# Tuning a nanobody against a PIN family toxin

The target is a putative bacterial toxin-antitoxin system toxin component of the PIN family.

Target sequence: MQVFNAFYIVLDSNVIIASFASRGLCYDVFELCLSEHQIVISKALLREIARGLRKKIKLPKSLVKRIQDFLTSESEIAMAAKVPSDSCRDPGDLEILGIALVSRADVIVSGDEDLLALKEFRSIPVLSPREFWHFIQRRVRRSKGCQK

Starting nanobody, numbered sequentially along the chain: QVQLVESGGGLVQAGGSLRLSCAASGFTFKNGIMAWFRRAPGKEREFVAAILLKRGSTYYADSVKGRFTISRDHAKNTVSLQMNSLRPEDTAVYYCAAMDKPSVFFGDEEEYKYWGQGTRVTVSA

In silico complex, binder last:
Amino acid sequence: MQVFNAFYIVLDSNVIIASFASRGLCYDVFELCLSEHQIVISKALLREIARGLRKKIKLPKSLVKRIQDFLTSESEIAMAAKVPSDSCRDPGDLEILGIALVSRADVIVSGDEDLLALKEFRSIPVLSPREFWHFIQRRVRRSKGCQK
Amino acid sequence: QVQLVESGGGLVQAGGSLRLSCAASGFTFKNGIMAWFRRAPGKEREFVAAILLKRGSTYYADSVKGRFTISRDHAKNTVSLQMNSLRPEDTAVYYCAAMDKPSVFFGDEEEYKYWGQGTRVTVSA
Repeated sequence: MQVFNAFYIVLDSNVIIASFASRGLCYDVFELCLSEHQIVISKALLREIARGLRKKIKLPKSLVKRIQDFLTSESEIAMAAKVPSDSCRDPGDLEILGIALVSRADVIVSGDEDLLALKEFRSIPVLSPREFWHFIQRRVRRSKGCQK
Repeated sequence: QVQLVESGGGLVQAGGSLRLSCAASGFTFKNGIMAWFRRAPGKEREFVAAILLKRGSTYYADSVKGRFTISRDHAKNTVSLQMNSLRPEDTAVYYCAAMDKPSVFFGDEEEYKYWGQGTRVTVSA
């Protein structure tokens, strides 16, 4: 029997950017999240993704615009909560943590060493794309049950 | 076995309207994409419109924006294309297509696994 409840997922910008470079693990994770779960992003994260698609992947401007419009339409847009500046070294990583906090995300997916080193943030696990893939295959759902 | 059946094609004068329908069987209206493509005489098949079924988001080729509207009837597993302000250059065979996953590549015909037989639309001057 399939699990019917969607997880709220924050994908680091590089996971999404890599999804457009090849049909590898990051693409499979991105597609699964689009199909079965709810991706949460912010406008700031969208801008970072667009820059990476233009500069790292070198996609045409028209395709980058289409991808931005697609992500805006298919994701929940959040205003990242403010998090302590010492939660992570990089300001871009603070944005990821802030999105996860405000959206009460079930998981953060990132390949970034600084984020992964946290292992979790406010009870939200930080998983690599490979760890997330195994996590979701075991059909374990993070409970959003009682708050203390 | 996914089957897509188009209807609603025909002959219409420029400025007129037509409504195409596509009925899907064997394909759930849950997470996939349904789209319309068209092939004008002597040209390659081109994207017209798509609807992503999970959230209902719609996308259009620039040449049809503001004139065509794609919509769905969730209960009947059908998708429609309302075509207004038709022009002679809209003359083509219109194809319904589907894929069972969402994708930003909704405009690329090679991404679609399921196709209807097509319905002819002729727009006279």

All structures and changes in binding here come from computation, not experiment.

## Polar contacts and the L34–S35 patch

Problem: What does K101Y do in the nanobody's CDR3 loop?

Solution: Predicted affinity decreases. Tyrosine still rests against target E31 but cannot form lysine's salt bridge, suggesting that the positive charge matters. The starting design remains the template, which is replaced only when a variant beats it.

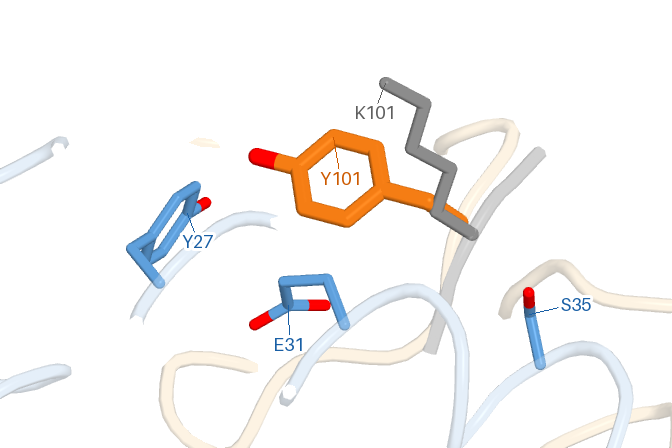
K101Y beside target Y27, E31 and S35, with the old side chain gray, the new one orange and target residues blue. These views use one predicted model apiece and draw its polar contacts as dashes; the text follows the consensus of the predictions, so the two can differ.

Problem: How does R55F fare in CDR2?

Solution: It underperforms in silico. Arginine hydrogen-bonds to target Q38 and the S73 backbone and lies against E74. Phenylalanine only grazes Q38 and E74, and its lack of side-chain donors probably explains the loss.

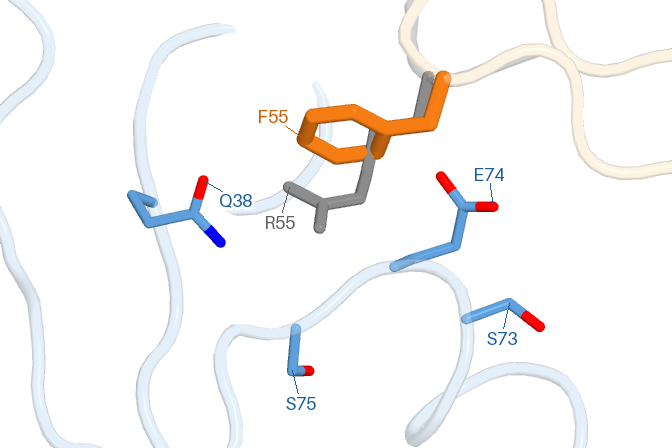
R55F with target Q38, S73, E74 and S75.

Problem: What happens with P102T in CDR3?

Solution: Predicted affinity increases, and P102T joins the template. Threonine keeps the contacts with target L34 and S35 and adds a backbone hydrogen bond to S35. Replacing proline frees a backbone NH and loosens the chain, either of which may permit that bond.

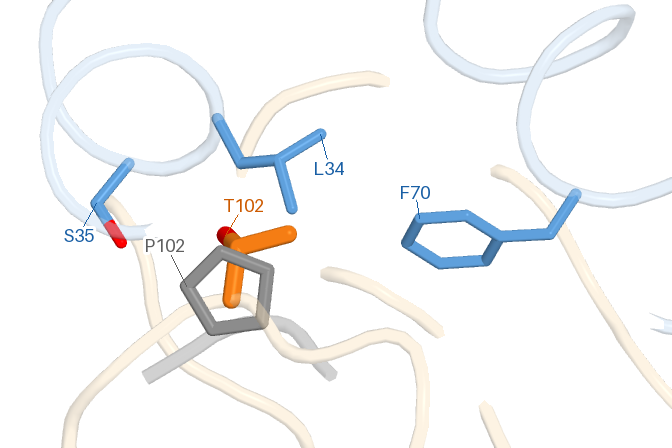
P102T with target L34, S35 and F70.

Problem: What about T102F at the same position?

Solution: This is a far poorer predicted binder. It has no reliably modelled binding pose, so its contacts are unknown. A phenyl ring may be too bulky for threonine's place against target L34 and S35.

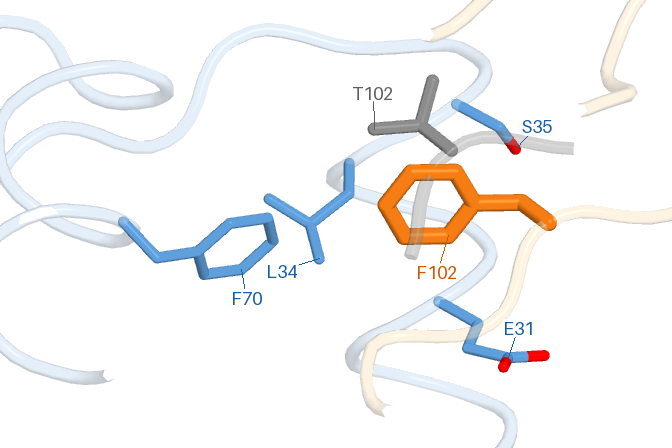
T102F with target E31, L34, S35 and F70.

## Around target F20, F70 and E74

Problem: How does N31H + R55L + F105I, spanning all three CDRs, compare with the template?

Solution: It underperforms badly in silico, and its placement is uncertain. In the template, N31 bonds to the target's S35 backbone, R55 bonds to target Q38 and S73, and F105 meets target F20 and Y27. No single mutation can be blamed.

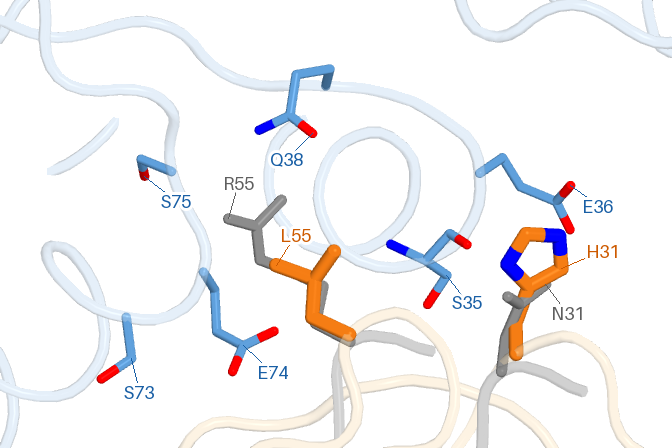
R55L and N31H with target S35, E36, Q38, S73, E74 and S75.

Problem: What does L52F do in CDR2?

Solution: Predicted affinity decreases sharply. Both side chains sit against target F70 and E74, so the contacts alone do not explain it. The rigid ring may fit less comfortably than leucine.

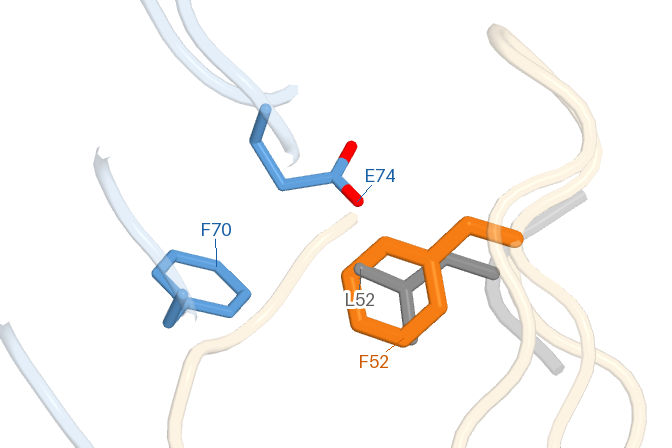
L52F with target F70 and E74.

Problem: How does F105L fare in CDR3?

Solution: It outperforms the template in silico and is carried forward. Phenylalanine lies against target F20 and Y27, whereas leucine only brushes R23 and Y27. These lighter contacts offer no clear reason for the gain.

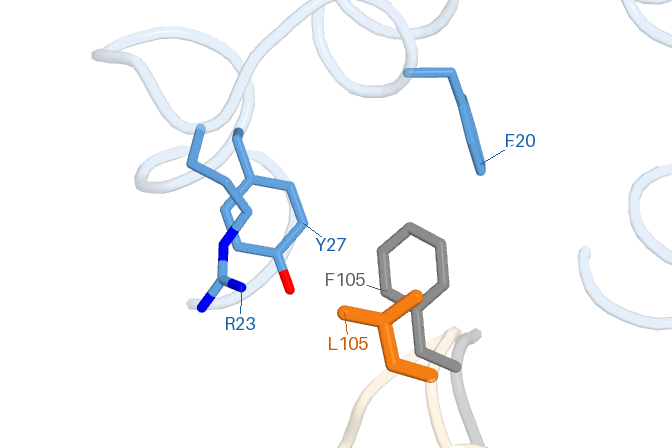
F105L with target F20, R23 and Y27.

Problem: What follows from S57R in CDR2?

Solution: It is expected to reduce affinity greatly. Serine hydrogen-bonds to target E74, while the arginine variant yields no trustworthy pose. Despite its complementary charge, arginine may be too long for this spot.

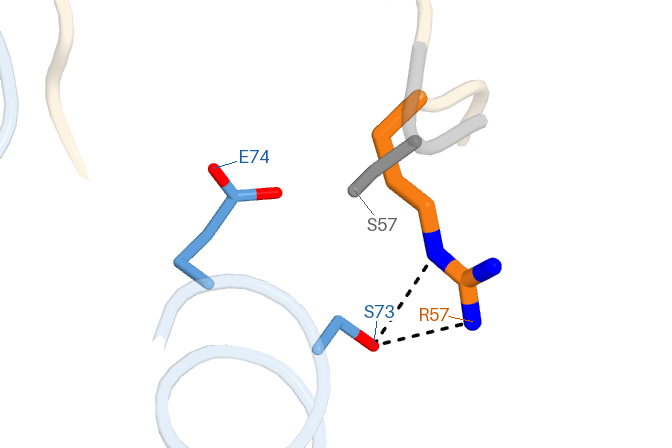
S57R with target S73 and E74.

Problem: What does S103T + V104P + F106Y do in CDR3?

Solution: The variant is a better predicted binder and becomes the template. P104 retains valine's contacts with target F20 and F70 and adds F30 and I67. Binder position 103 still touches the target only lightly, and Y106 stays against target F70.

In CDR2, R55 gains a salt bridge to target E74 and a bond to its backbone, and Y59 bonds to target S73. Meanwhile, binder N31 loses its bond to target S35, and K54 lets go of target L34 and S35. Fuller hydrophobic contact may help, but this variant alone cannot separate the mutations.

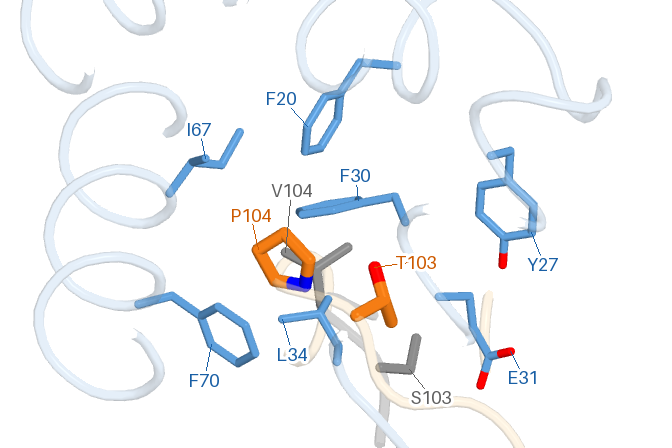
V104P and S103T with target F20, Y27, F30, E31, L34, I67 and F70.

Problem: How does L52P compare?

Solution: Predicted affinity decreases. Proline only skims target F70 and E74. Binder R55 loses its salt bridge and Y59 its bond to target S73, although N31 and K54 gain bonds to the target backbone. Together with L52F, this suggests that leucine's size and shape suit the site.

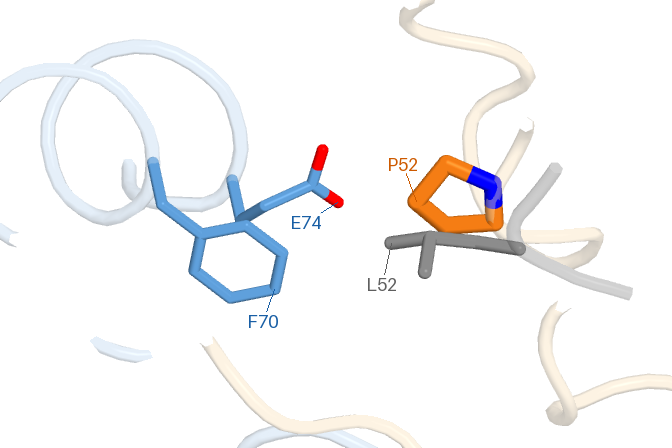
L52P with target F70 and E74.

## The hydrophobic face and its rim

Problem: What is the effect of D108L in CDR3?

Solution: It is expected to enhance affinity and enters the template. Aspartate has no consistent partner, while leucine just reaches target L63. A nonpolar side chain may suit that neighbor better than a charge, though the contact is faint.

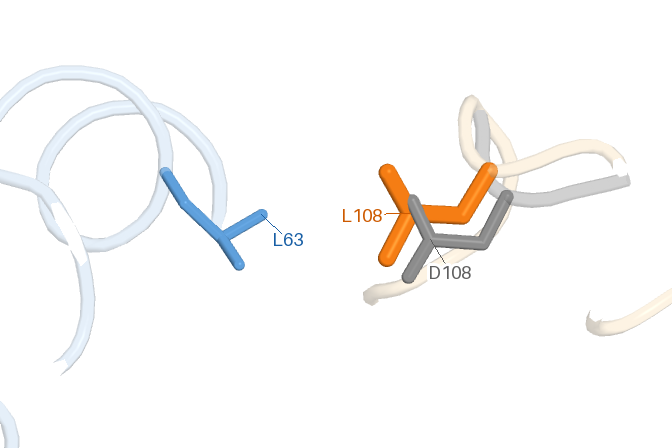
D108L with target L63.

Problem: How does L52F behave in this updated template?

Solution: It again underperforms heavily in silico. The ring keeps leucine's contact with target F70 but loses E74, and binder K101 parts from target Y27. A large loss in both backgrounds points to a poor local fit.

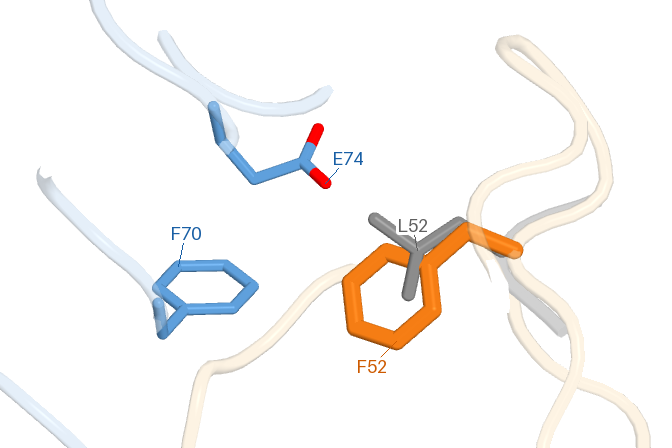
L52F beside target F70 and E74.

Problem: What does S57T + D100T + L105F do?

Solution: Predicted affinity decreases steeply. T57 preserves the bond to target E74, and T100 trades a glancing contact with target E31 for one with S35. F105 keeps target F20 but misses L63, both of which leucine contacts in the current template.

Binder K54 also exchanges its salt bridge with target E36 for a bond to the H37 backbone, while R55 leaves the target's L34 and H37 backbone for Q38 and E74. Each mutation's share of the loss is unknown.

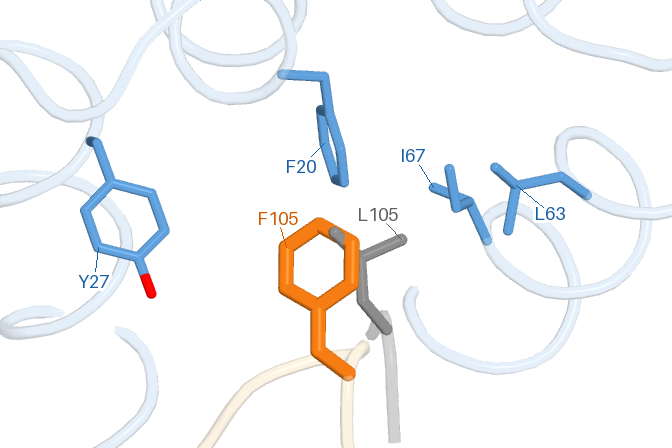
L105F with target F20, Y27, L63 and I67.

Problem: What happens when P104V restores the original valine?

Solution: The result is a poorer predicted binder. Valine holds target F20 and F70 but loses F30 and I67, and binder N31 and K54 switch from target E36 to nearby backbone atoms. This isolates a benefit of proline, plausibly from its snug ring and its restraint on the loop.

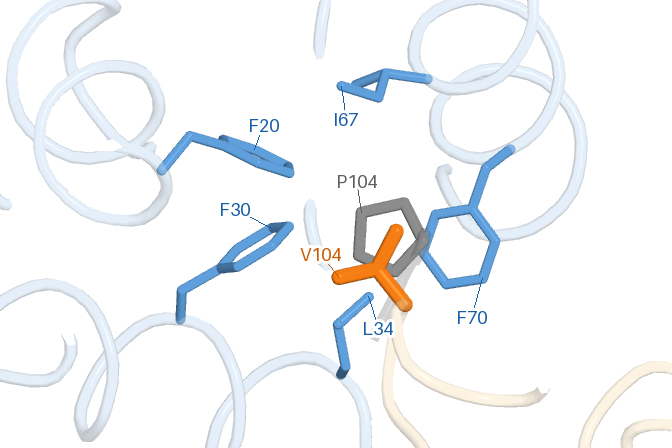
P104V with target F20, F30, L34, I67 and F70.

Problem: How does D100V fare in CDR3?

Solution: Predicted affinity is about the same, so the template keeps D100. Either residue only grazes target E31, suggesting that this charge contributes little.

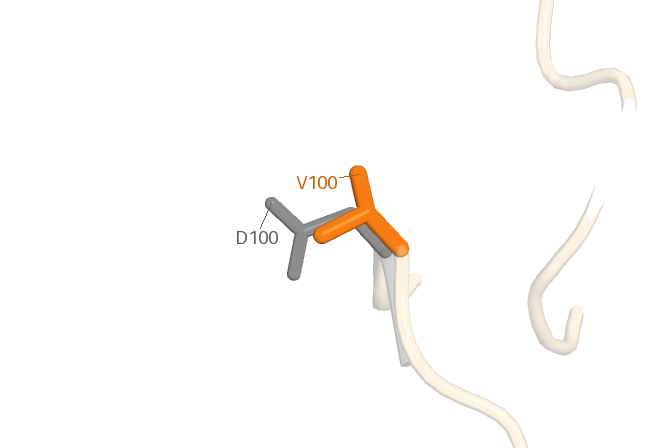
D100V, with no target residue close enough to draw.

Problem: What does P104R do?

Solution: It underperforms in silico. Arginine hydrogen-bonds to target S19, forms a salt bridge with E31 and touches F20, Y27, F30 and F70, but gives up I67. The pose shifts, separating binder L52 from target F70 and breaking K54's salt bridge to target E36. The new contacts apparently do not repay that disruption.

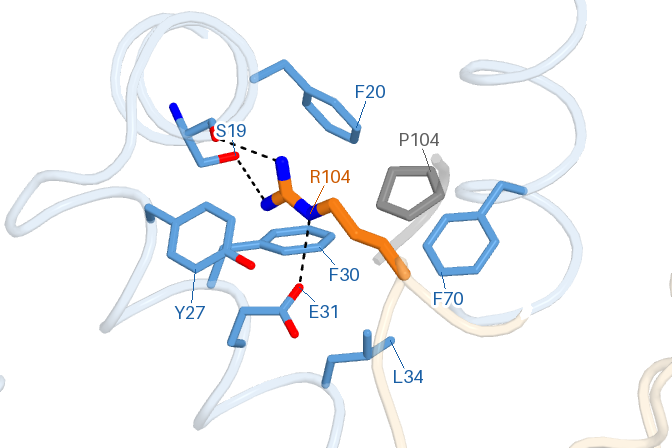
P104R with target S19, F20, Y27, F30, E31, L34 and F70.

Problem: What is the effect of E110G in CDR3?

Solution: The variant roughly matches the template in silico and is not adopted. Neither residue consistently reaches the target, which probably explains the indifference.

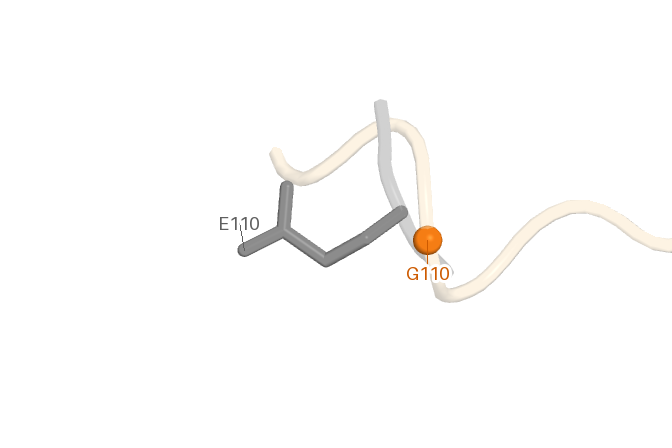
E110G, with no target residue near enough to show.

Problem: How does S57R fare in the current template?

Solution: It is again a far poorer predicted binder. Arginine replaces serine's hydrogen bond to target E74 with a salt bridge and bonds to the S73 backbone, while binder R55 loses its bond to the target's L34 backbone. The new contacts look favorable, so crowding is only a possible explanation.

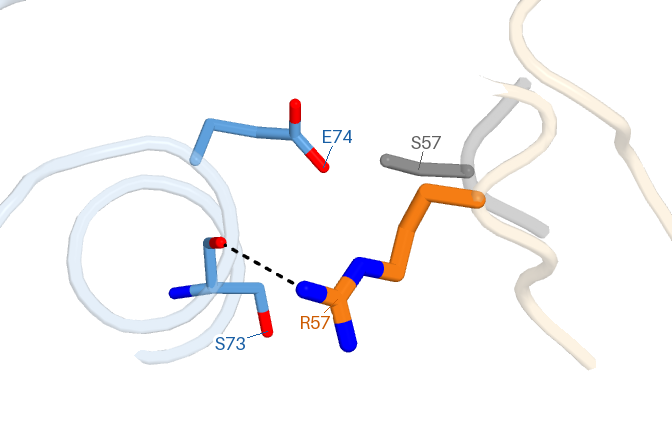
S57R beside target S73 and E74.

## The whole interface

The best design carries P102T + S103T + V104P + F105L + F106Y + D108L. It is a far better predicted binder than the starting nanobody, and its interface is modelled with confidence.

Final sequence: QVQLVESGGGLVQAGGSLRLSCAASGFTFKNGIMAWFRRAPGKEREFVAAILLKRGSTYYADSVKGRFTISRDHAKNTVSLQMNSLRPEDTAVYYCAAMDKTTPLYGLEEEYKYWGQGTRVTVSA

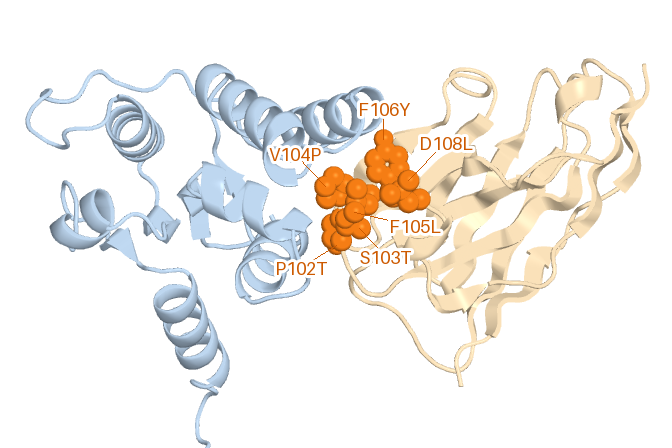
The final complex, with the target pale blue, the binder pale orange and side chains that differ from the start as orange spheres.

The predictions favor a CDR3 that covers the target's hydrophobic face with modestly sized side chains: proline at 104 against target F20, F30, I67 and F70, leucine at 105 against F20 and L63, and another leucine nearby at 108. Threonine suits 102, contacting target L34 and S35 while its backbone now bonds to E31, and lysine is preferred to tyrosine at 101. Binder Y106 on target F70 and binder E111 paired with target R23 also belong to the interface, though neither is tested alone.

In CDR2, the predictions favor leucine at 52 against target F70 and E74, with polar partners around E74: arginine at 55, a small serine at 57 and the unchanged Y59. Binder N31 and K54 engage target E36, while binder positions 100 and 110 appear tolerant.

The substitutions to avoid, by these predictions, are phenylalanine at 52, 55 or 102, proline at 52, and arginine at 57 or 104, where fit seems to matter more than an extra salt bridge.